# Reshaping a minibinder's interface with IroE

The target is the salmochelin siderophore protein IroE from Enterobacterales.

Target sequence: MVGFYRKAVVILLLMLVNSPSAFSRPDMTPLGPSIADQGSSFYRFKTYKVESADTQRHYKIWVAVPNKPAPAQGYPILYLLDGNSSLSRLNESQLQGISQKNPAVLVFVGYDTPLPFDLKARSFDYTPIKRDASEGSSMLGRGRIGGGSTIFRSLLEQKIIPQSEAALPINQAQRSLWGHSFGGLFVLDTYLHSTRFSHYFSASPSLGQGFQFLVDDIQAQTKNPATLKLMVGSSQPARAGVAPAIDLSLRVAQWQKQGLGISVVNYPGLSHGAMFGASLQDTLKDVSQ

Starting minibinder: RRFFDDDDFDDALDELDDADNPFDLFFQLEFFFLNFFDGDGDDGDRARYRRRFARRYQRMSPAKQAAVRAFLRAYDYDDILAELR

Co-folded model of the target and the binder:
């Protein structure tokens, strides 16, 4: 019996004690109450619904406003993709922590469902048309349709941003966007095509086959006043030493030499999935400084 | 050029084992299936990856197996779901 087996048994026992029901709730079960339902001493919450122009996708938006008064220039503001799930990860201790400095207004851009994700709508909304697609939409496999990012970005810019910011003292020079996985792709695509955000946070973007062109398009830029933070996990630094994250880090160095405000933050040992919570927490802190 | 190789597949498979909550597992499964099962890749490679996934699945806890099956059902992977039974 090797010491590796003993460590694995200890890890398993700790998981059972600390989170005994963690896997009795598959991702396809309704979310329980969030901090928006329970209330907070540091934030107040408003919600509204919106639908896509073709009425096929239905959104629920939560706007969390700090109880702390706005600065003279207005609140910084952060838009969070996968809003159902990102809101569900928020707790009172995190809201207390960011409220001690310069708390941002938080806008959770979600779907009108009690589930953590609208799987088909998010796949459509968060992915650009693949470069080799000739018909204006992209197949993602198993009949899923992508390529809706331009349409979703228009909804975000023309409806969600104005309605979320209405009657709030917002510092529009401090508008941030965060997304993970497919949401990370949307952040990159929006960094290339929008002027509405000043700070972009792309966590573990799903660059796989067909989306590598976004990296090349960033390379082709000569200037962009916005900042982009690439937040990447890697199970490979401890195991293989070679990963797509290494190639992305080399690209970032080139972009910095071009004068682009792009940085990479590596999270050694964090899986693609684990990057959701880690990057969310760090982004909340970053924008609320 | 292919973005991911067999070593990347093994690493992704290990990350499924290491996932310790439903949200992390969902994103691991989404990433895993997008990159190794859903592309225009070789059918032989996909069949090999399906067998390796099925073998690893048998070692997962009952709770994780249930979450995997819920994901497969939700994303129309009924063919893979049938192979796990």
């Amino acid at each position: 019996m090797v010491g590796f087996y003993r460590k694995a048994v200890v890890i398993l026992l700790l998981m059972l004690v600390n989170s005994p029901s963690a896997f009795s709730r598959p991702d396809m079960t309704p979310l329980g109450p969030s901090i928006a339902d329970q209330g907070s001493s540091f934030y107040r919450f408003k919600t509204y619904k919106v639908e896509s122009a073709d009425t096929q996708r239905h959104y629920k938006i939560w706007v969390a406003v700090p109880n702390k008064p706005a600065p003279a220039q207005g609140y910084p503001i952060l838009y969070l993709l996968d809003g159902n799930s990102s809101l569900s990860r928020l707790n009172e201790s995190q809201l207390q922590g960011i409220s001690q400095k310069n708390p941002a207004v938080l806008v959770f851009v979600g779907y009108d469902t009690p589930l953590p994700f609208d799987l088909k709508a998010r796949s459509f909304d968060y992915t650009p048309i693949k470069r080799d697609a000739s018909e204006g939409s992209s197949m993602l496999g198993r009949g899923r349709i992508g390529g809706g990012s331009t349409i979703f970005r228009s909804l975000l810019e023309q409806k969600i941003i104005p309605q979320s910011e209405a009657a709030l003292p917002i510092n529009q020079a401090q508008r941030s966007l965060w997304g993970h996985s497919f949401g990370g792709l949307f952040v990159l695509d929006t960094y290339l095509h929008s002027t509405r955000f000043s700070h972009y946070f792309s966590a573990s973007p799903s660059l796989g086959q067909g989306f590598q062109f976004l990296v090349d398009d960033i390379q082709a830029q000569t200037k962009n006043p916005a900042t982009l933070k690439l937040m990447v996990g890697s199970s490979q630094p401890a195991r293989a030493g070679v990963a797509p994250a290494i190639d992305l880090s080399l690209r970032v160095a080139q972009w910095q030499k071009q004068g682009l405000g792009i940085s990479v933050v590596n999270y050694p040992g964090l899986s693609h999935g684990a990057m959701f919570g880690a990057s969310l927490q760090d982004t909340l802190k970053d924008v609320s400084q | 050029r292919r973005f991911f190789d067999d070593d990347d597949f093994d690493d992704a498979l290990d990350e499924l084992d290491d996932a310790d909550n439903p949200f992390d597992l969902f994103f691991q499964l989404e990433f895993f299936f997008l990159n190794f099962f859903d592309g225009d890749g070789d059918d032989g490679d996909r069949a090999r990856y399906r067998r390796r996934f099925a073998r690893r699945y048998q070692r997962m806890s009952p709770a994780k197996q249930a979450a995997v099956r819920a994901f497969l059902r939700a994303y129309d992977y009924d063919d893979i779901l049938a192979e796990l039974r």

The 85-residue binder rests mainly on its second helix. There, Phe23, Phe26 and Phe27 gather around target Phe117, while Glu30 forms a salt bridge with target Arg122 and a hydrogen bond with Ser181. Elsewhere, binder Asp11, Asp38 and Asp79 pair with target Arg239, Arg144 and Arg142, respectively. All structures and binding effects described here are computed, not measured.

## 1. D14F and K64Q

Predicted binding is reduced. Neither original residue has a steady target contact, and the mutant cannot be placed reliably, so the contacts offer no explanation.

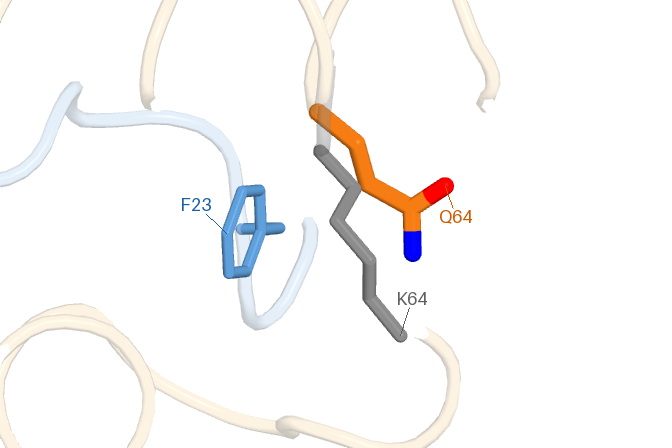
K64Q near target Phe23, with the old side chain gray, the new one orange and the target blue. Only one of the repeated predictions is pictured each time, with dashes for its possible hydrogen bonds; only those that persist from model to model count as bonds in the text.

## 2. F3N and D24W

This pair also reduces predicted binding, leaving the binder's position uncertain. Originally, Phe3 lies against target Gly208 and Gln212, and Asp24 against target Gly273. Losing an aromatic ring at the first site or crowding the second could be responsible.

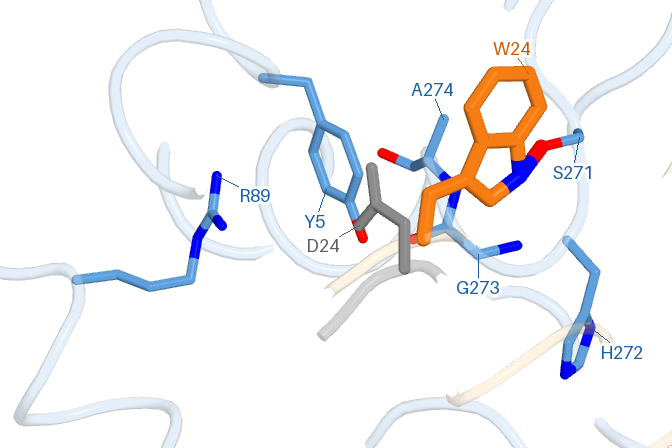
D24W with target Arg89, Ser271, His272, Gly273 and Ala274.

## 3. D24E, F26L, A63E and Y75N

Predicted binding is about unchanged. The binder shifts: its Glu24 adds target Ala274, and its Leu26 trades target Asp27 and Leu119 for Met28 and Pro116. Binder positions 63 and 75 lose target Phe23 and Arg144, respectively. Gains and losses may cancel, and the starting design is retained.

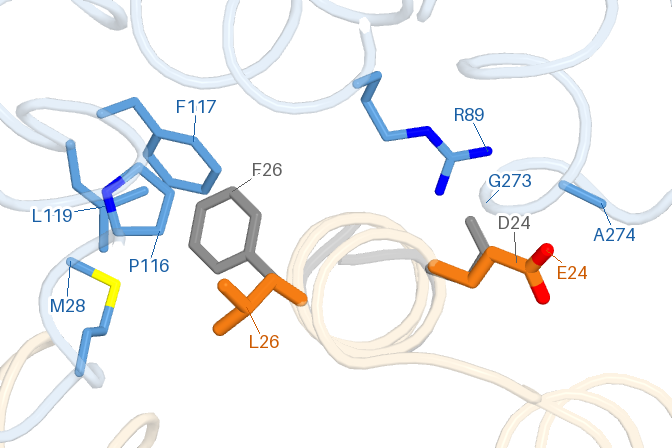
F26L and D24E with target Met28, Pro116, Phe117, Gly273 and Ala274.

## 4. E15N and D18E

These replacements leave predicted binding essentially unchanged and are not kept. Binder position 15 only grazes the target around Ser235 and Ser271 in either form, and position 18 has no steady partner.

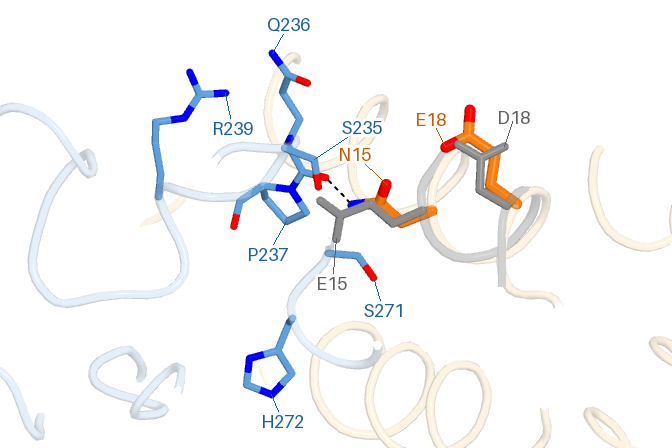
E15N and D18E near target Ser235, Gln236, Pro237 and Ser271.

## 5. D24Q and Y77V

Again, predicted binding is much the same. Binder Gln24 gains a hydrogen bond to target Ser271, and Val77 touches target Arg142 as tyrosine did. A new hydrogen bond need not help, since polar groups give up water to form it. Neither replacement is kept.

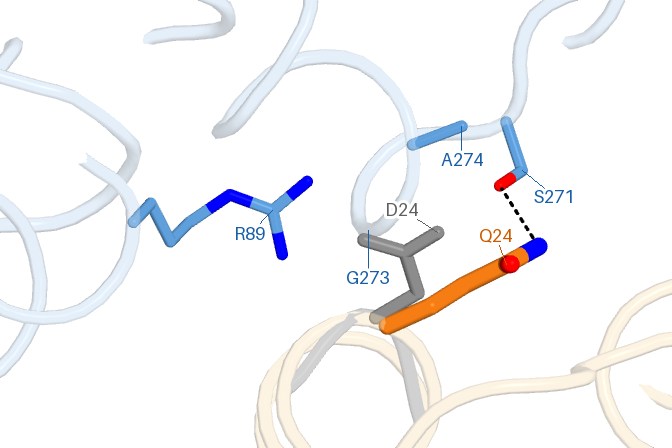
D24Q with target Arg89, Ser271, Gly273 and Ala274.

## 6. D8Y and E30G

The mutant has reduced predicted binding and no dependable placement. Binder Asp8 has no steady contact to lose, whereas glycine at 30 removes the carboxylate that engages target Arg122 and Ser181. Glycine also tends to destabilize helices, making E30G the likelier cause.

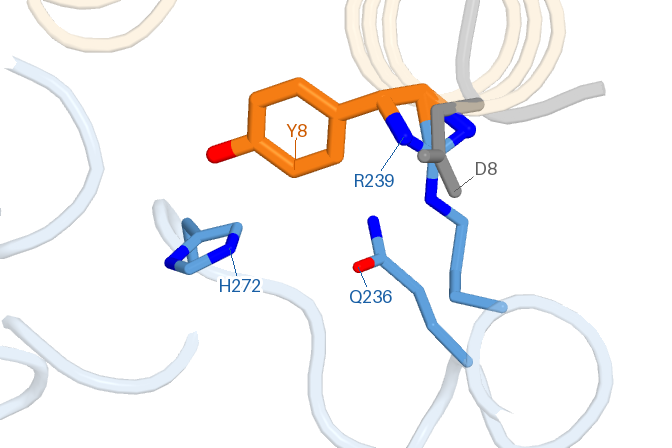
D8Y near target Gln236, Arg239 and His272.

## 7. F4Y and R73A

Predicted binding is improved. Binder Tyr4 only brushes target Gly208 and Ala240, and position 73 has no steady contact before or after. Elsewhere, binder Leu34 gains packing and a backbone hydrogen bond with target Gln209, so the benefit may be indirect. Both replacements enter the best design so far.

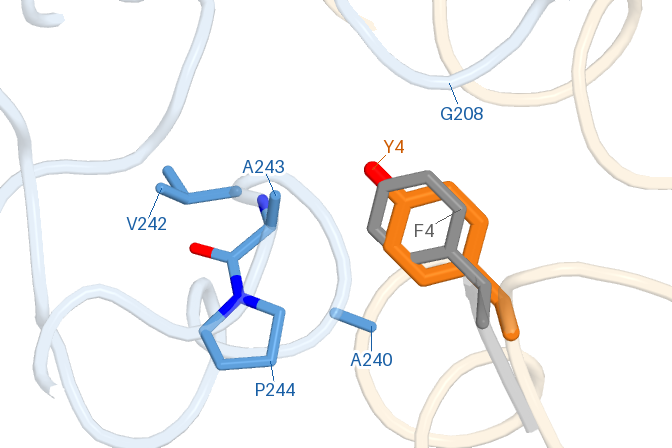
F4Y near target Gly208, Ala240 and Pro244.

## 8. L25F, F26K, D38N and I80V

Predicted binding is greatly reduced, and no reliable arrangement emerges. In the best design so far, Phe26 lies against target Asp27, Phe117 and Leu119, a mostly nonpolar patch that probably suits lysine poorly. The other replacements may contribute, as binder Leu25 contacts target Pro26, Asp38 meets target Gly141, and Ile80 grazes target Arg142.

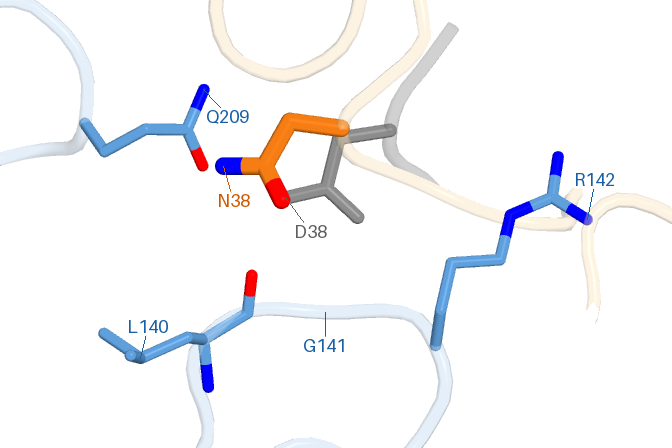
D38N, with the mutant overlaid on the earlier design's pose, near target Leu140, Gly141 and Arg142.

## 9. D11A and P22Y

Together these reduce predicted binding. Binder Ala11 exchanges light contacts with target Gln236 and Arg239 for packing against Ala238. Binder Tyr22 reaches target Asp27, Pro116 and the Met28 backbone, where proline only skimmed the surface. Losing an acid near target Arg239, or a proline at the start of the binder's helix, may outweigh these additions.

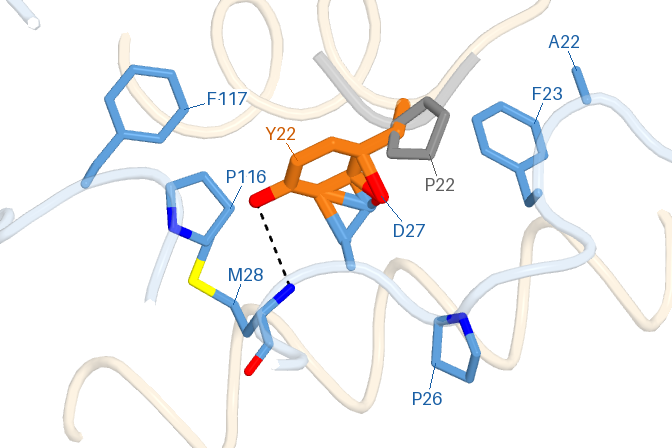
P22Y with target Pro26, Asp27, Met28 and Pro116.

## 10. E15R, N21D, E30G and D79E

Predicted binding is reduced. The binder shifts, Gly30 loses the salt bridge to target Arg122, and Glu79 fails to preserve the one to target Arg142. Binder Arg15 and Asp21 make only glancing contacts. The lost charge pairs are a plausible cause.

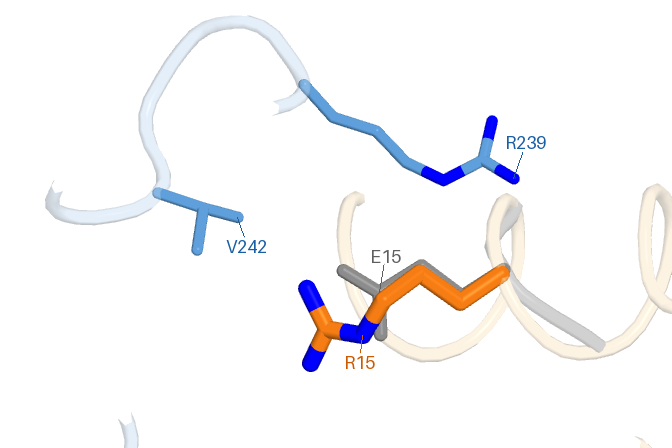
E15R, with the old binder overlaid on the new pose, near target Arg239 and Val242.

## 11. E30N and A63E

Here too, predicted binding is reduced. Binder Asn30 hydrogen-bonds to target Arg144 instead of engaging Arg122 and Phe182, and Glu63 loses alanine's contact with target Phe23. A neutral amide appears a poor substitute for the acid at 30, though its effect is not isolated.

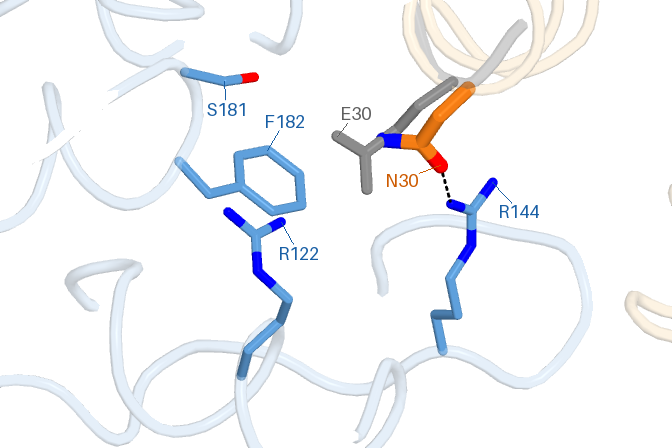
E30N with target Arg122, Arg144, Ser181 and Phe182.

## 12. E15D and F26L

This mutant improves predicted binding and becomes the best design so far. Binder Asp15 stays against target Ser271, while Leu26 keeps target Phe117 and swaps Asp27 and Leu119 for Met28 and Pro116. Binder Phe23 and Phe27 gain target Ser88 and Ser85, respectively.

The smaller, still nonpolar leucine may let its neighbours settle. However, mutant 3 includes F26L without a net gain, so leucine alone cannot be credited.

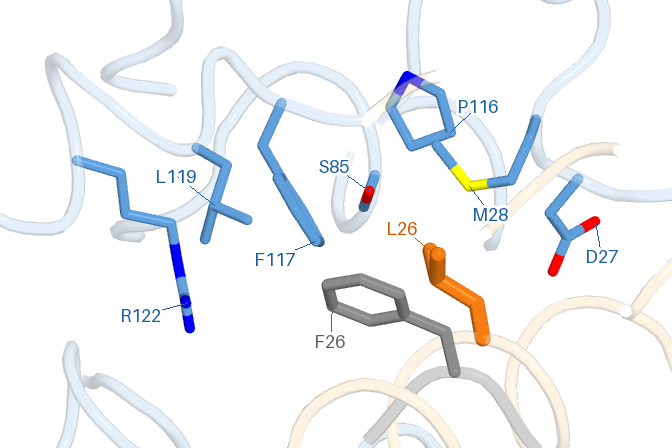
F26L with target Asp27, Met28, Pro116, Phe117 and Leu119.

## 13. D8E and A74R

Predicted binding is sharply reduced. Binder position 8 loses target Pro237, and position 74 moves from target Met28 to Leu115 without finding a charge partner. Binder Asp38 and Asp76 also lose contacts with target Arg142, suggesting a disturbance beyond the replaced sites.

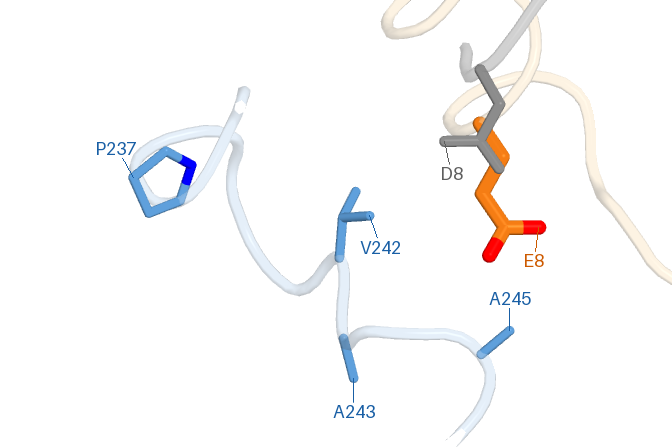
D8E near target Pro237, Val242, Ala243 and Ala245.

## 14. N21H, F31H, L34Q and A74R

Predicted binding is improved, and all four replacements are kept. Binder His21 packs against and hydrogen-bonds to target Arg89, which asparagine scarcely reached. Binder His31 retains target His272, and Gln34 retains target Phe182 and the backbone hydrogen bond to Gln209.

Binder Arg74 now forms a salt bridge with target Asp27 while touching Met28 and Leu115. The contrast with mutant 13 suggests that a replacement's value can depend on its companions.

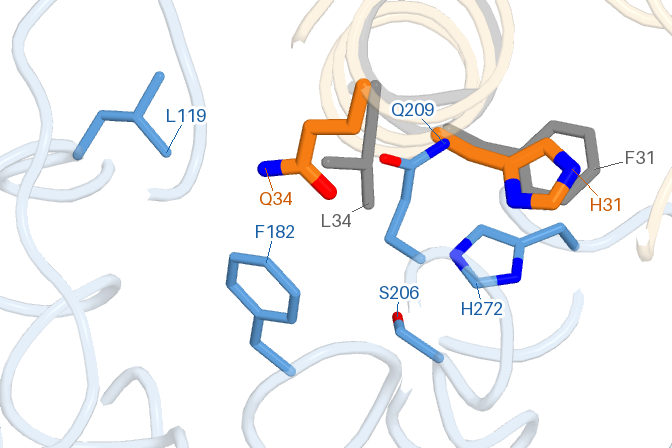
L34Q and F31H with target Phe182, Gln209 and His272.

## The resulting design and what IroE favors

Mutant 14 is the overall best, with predicted binding greatly improved over the start and a confidently modelled interface. It carries F4Y, E15D, N21H, F26L, F31H, L34Q, R73A and A74R.

Final sequence: RRFYDDDDFDDALDDLDDADHPFDLLFQLEHFFQNFFDGDGDDGDRARYRRRFARRYQRMSPAKQAAVRAFLARYDYDDILAELR

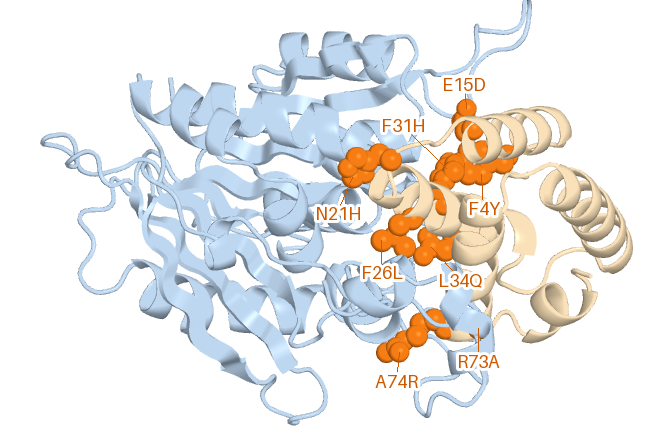
The whole final complex, with the target pale blue, the binder pale orange and side chains that differ from the start as orange spheres.

The predictions favor a nonpolar centre on the binder's second helix: aromatic Phe23 and Phe27 against target Ser85 and Phe276, and Leu26 against target Pro116 and Phe117. Binder Phe3 supplies another aromatic contact near target Gly208, while positions 31 and 34 accept polar side chains.

They also favor matched charges, with binder Glu30 facing target Arg122, aspartates at 7 and 11 facing target Arg239, and aspartates at 38 and 79 by the target's Arg142–Arg144 loop. In the final combination, binder His21 offers target Arg89 a hydrogen bond, and Arg74 pairs with target Asp27.

Because every mutant combines replacements, individual preferences remain inferences. Still, the predictions argue against removing the acid at 30, placing lysine at 26 or giving up the ring at 3, and against assuming that an added contact makes a better design.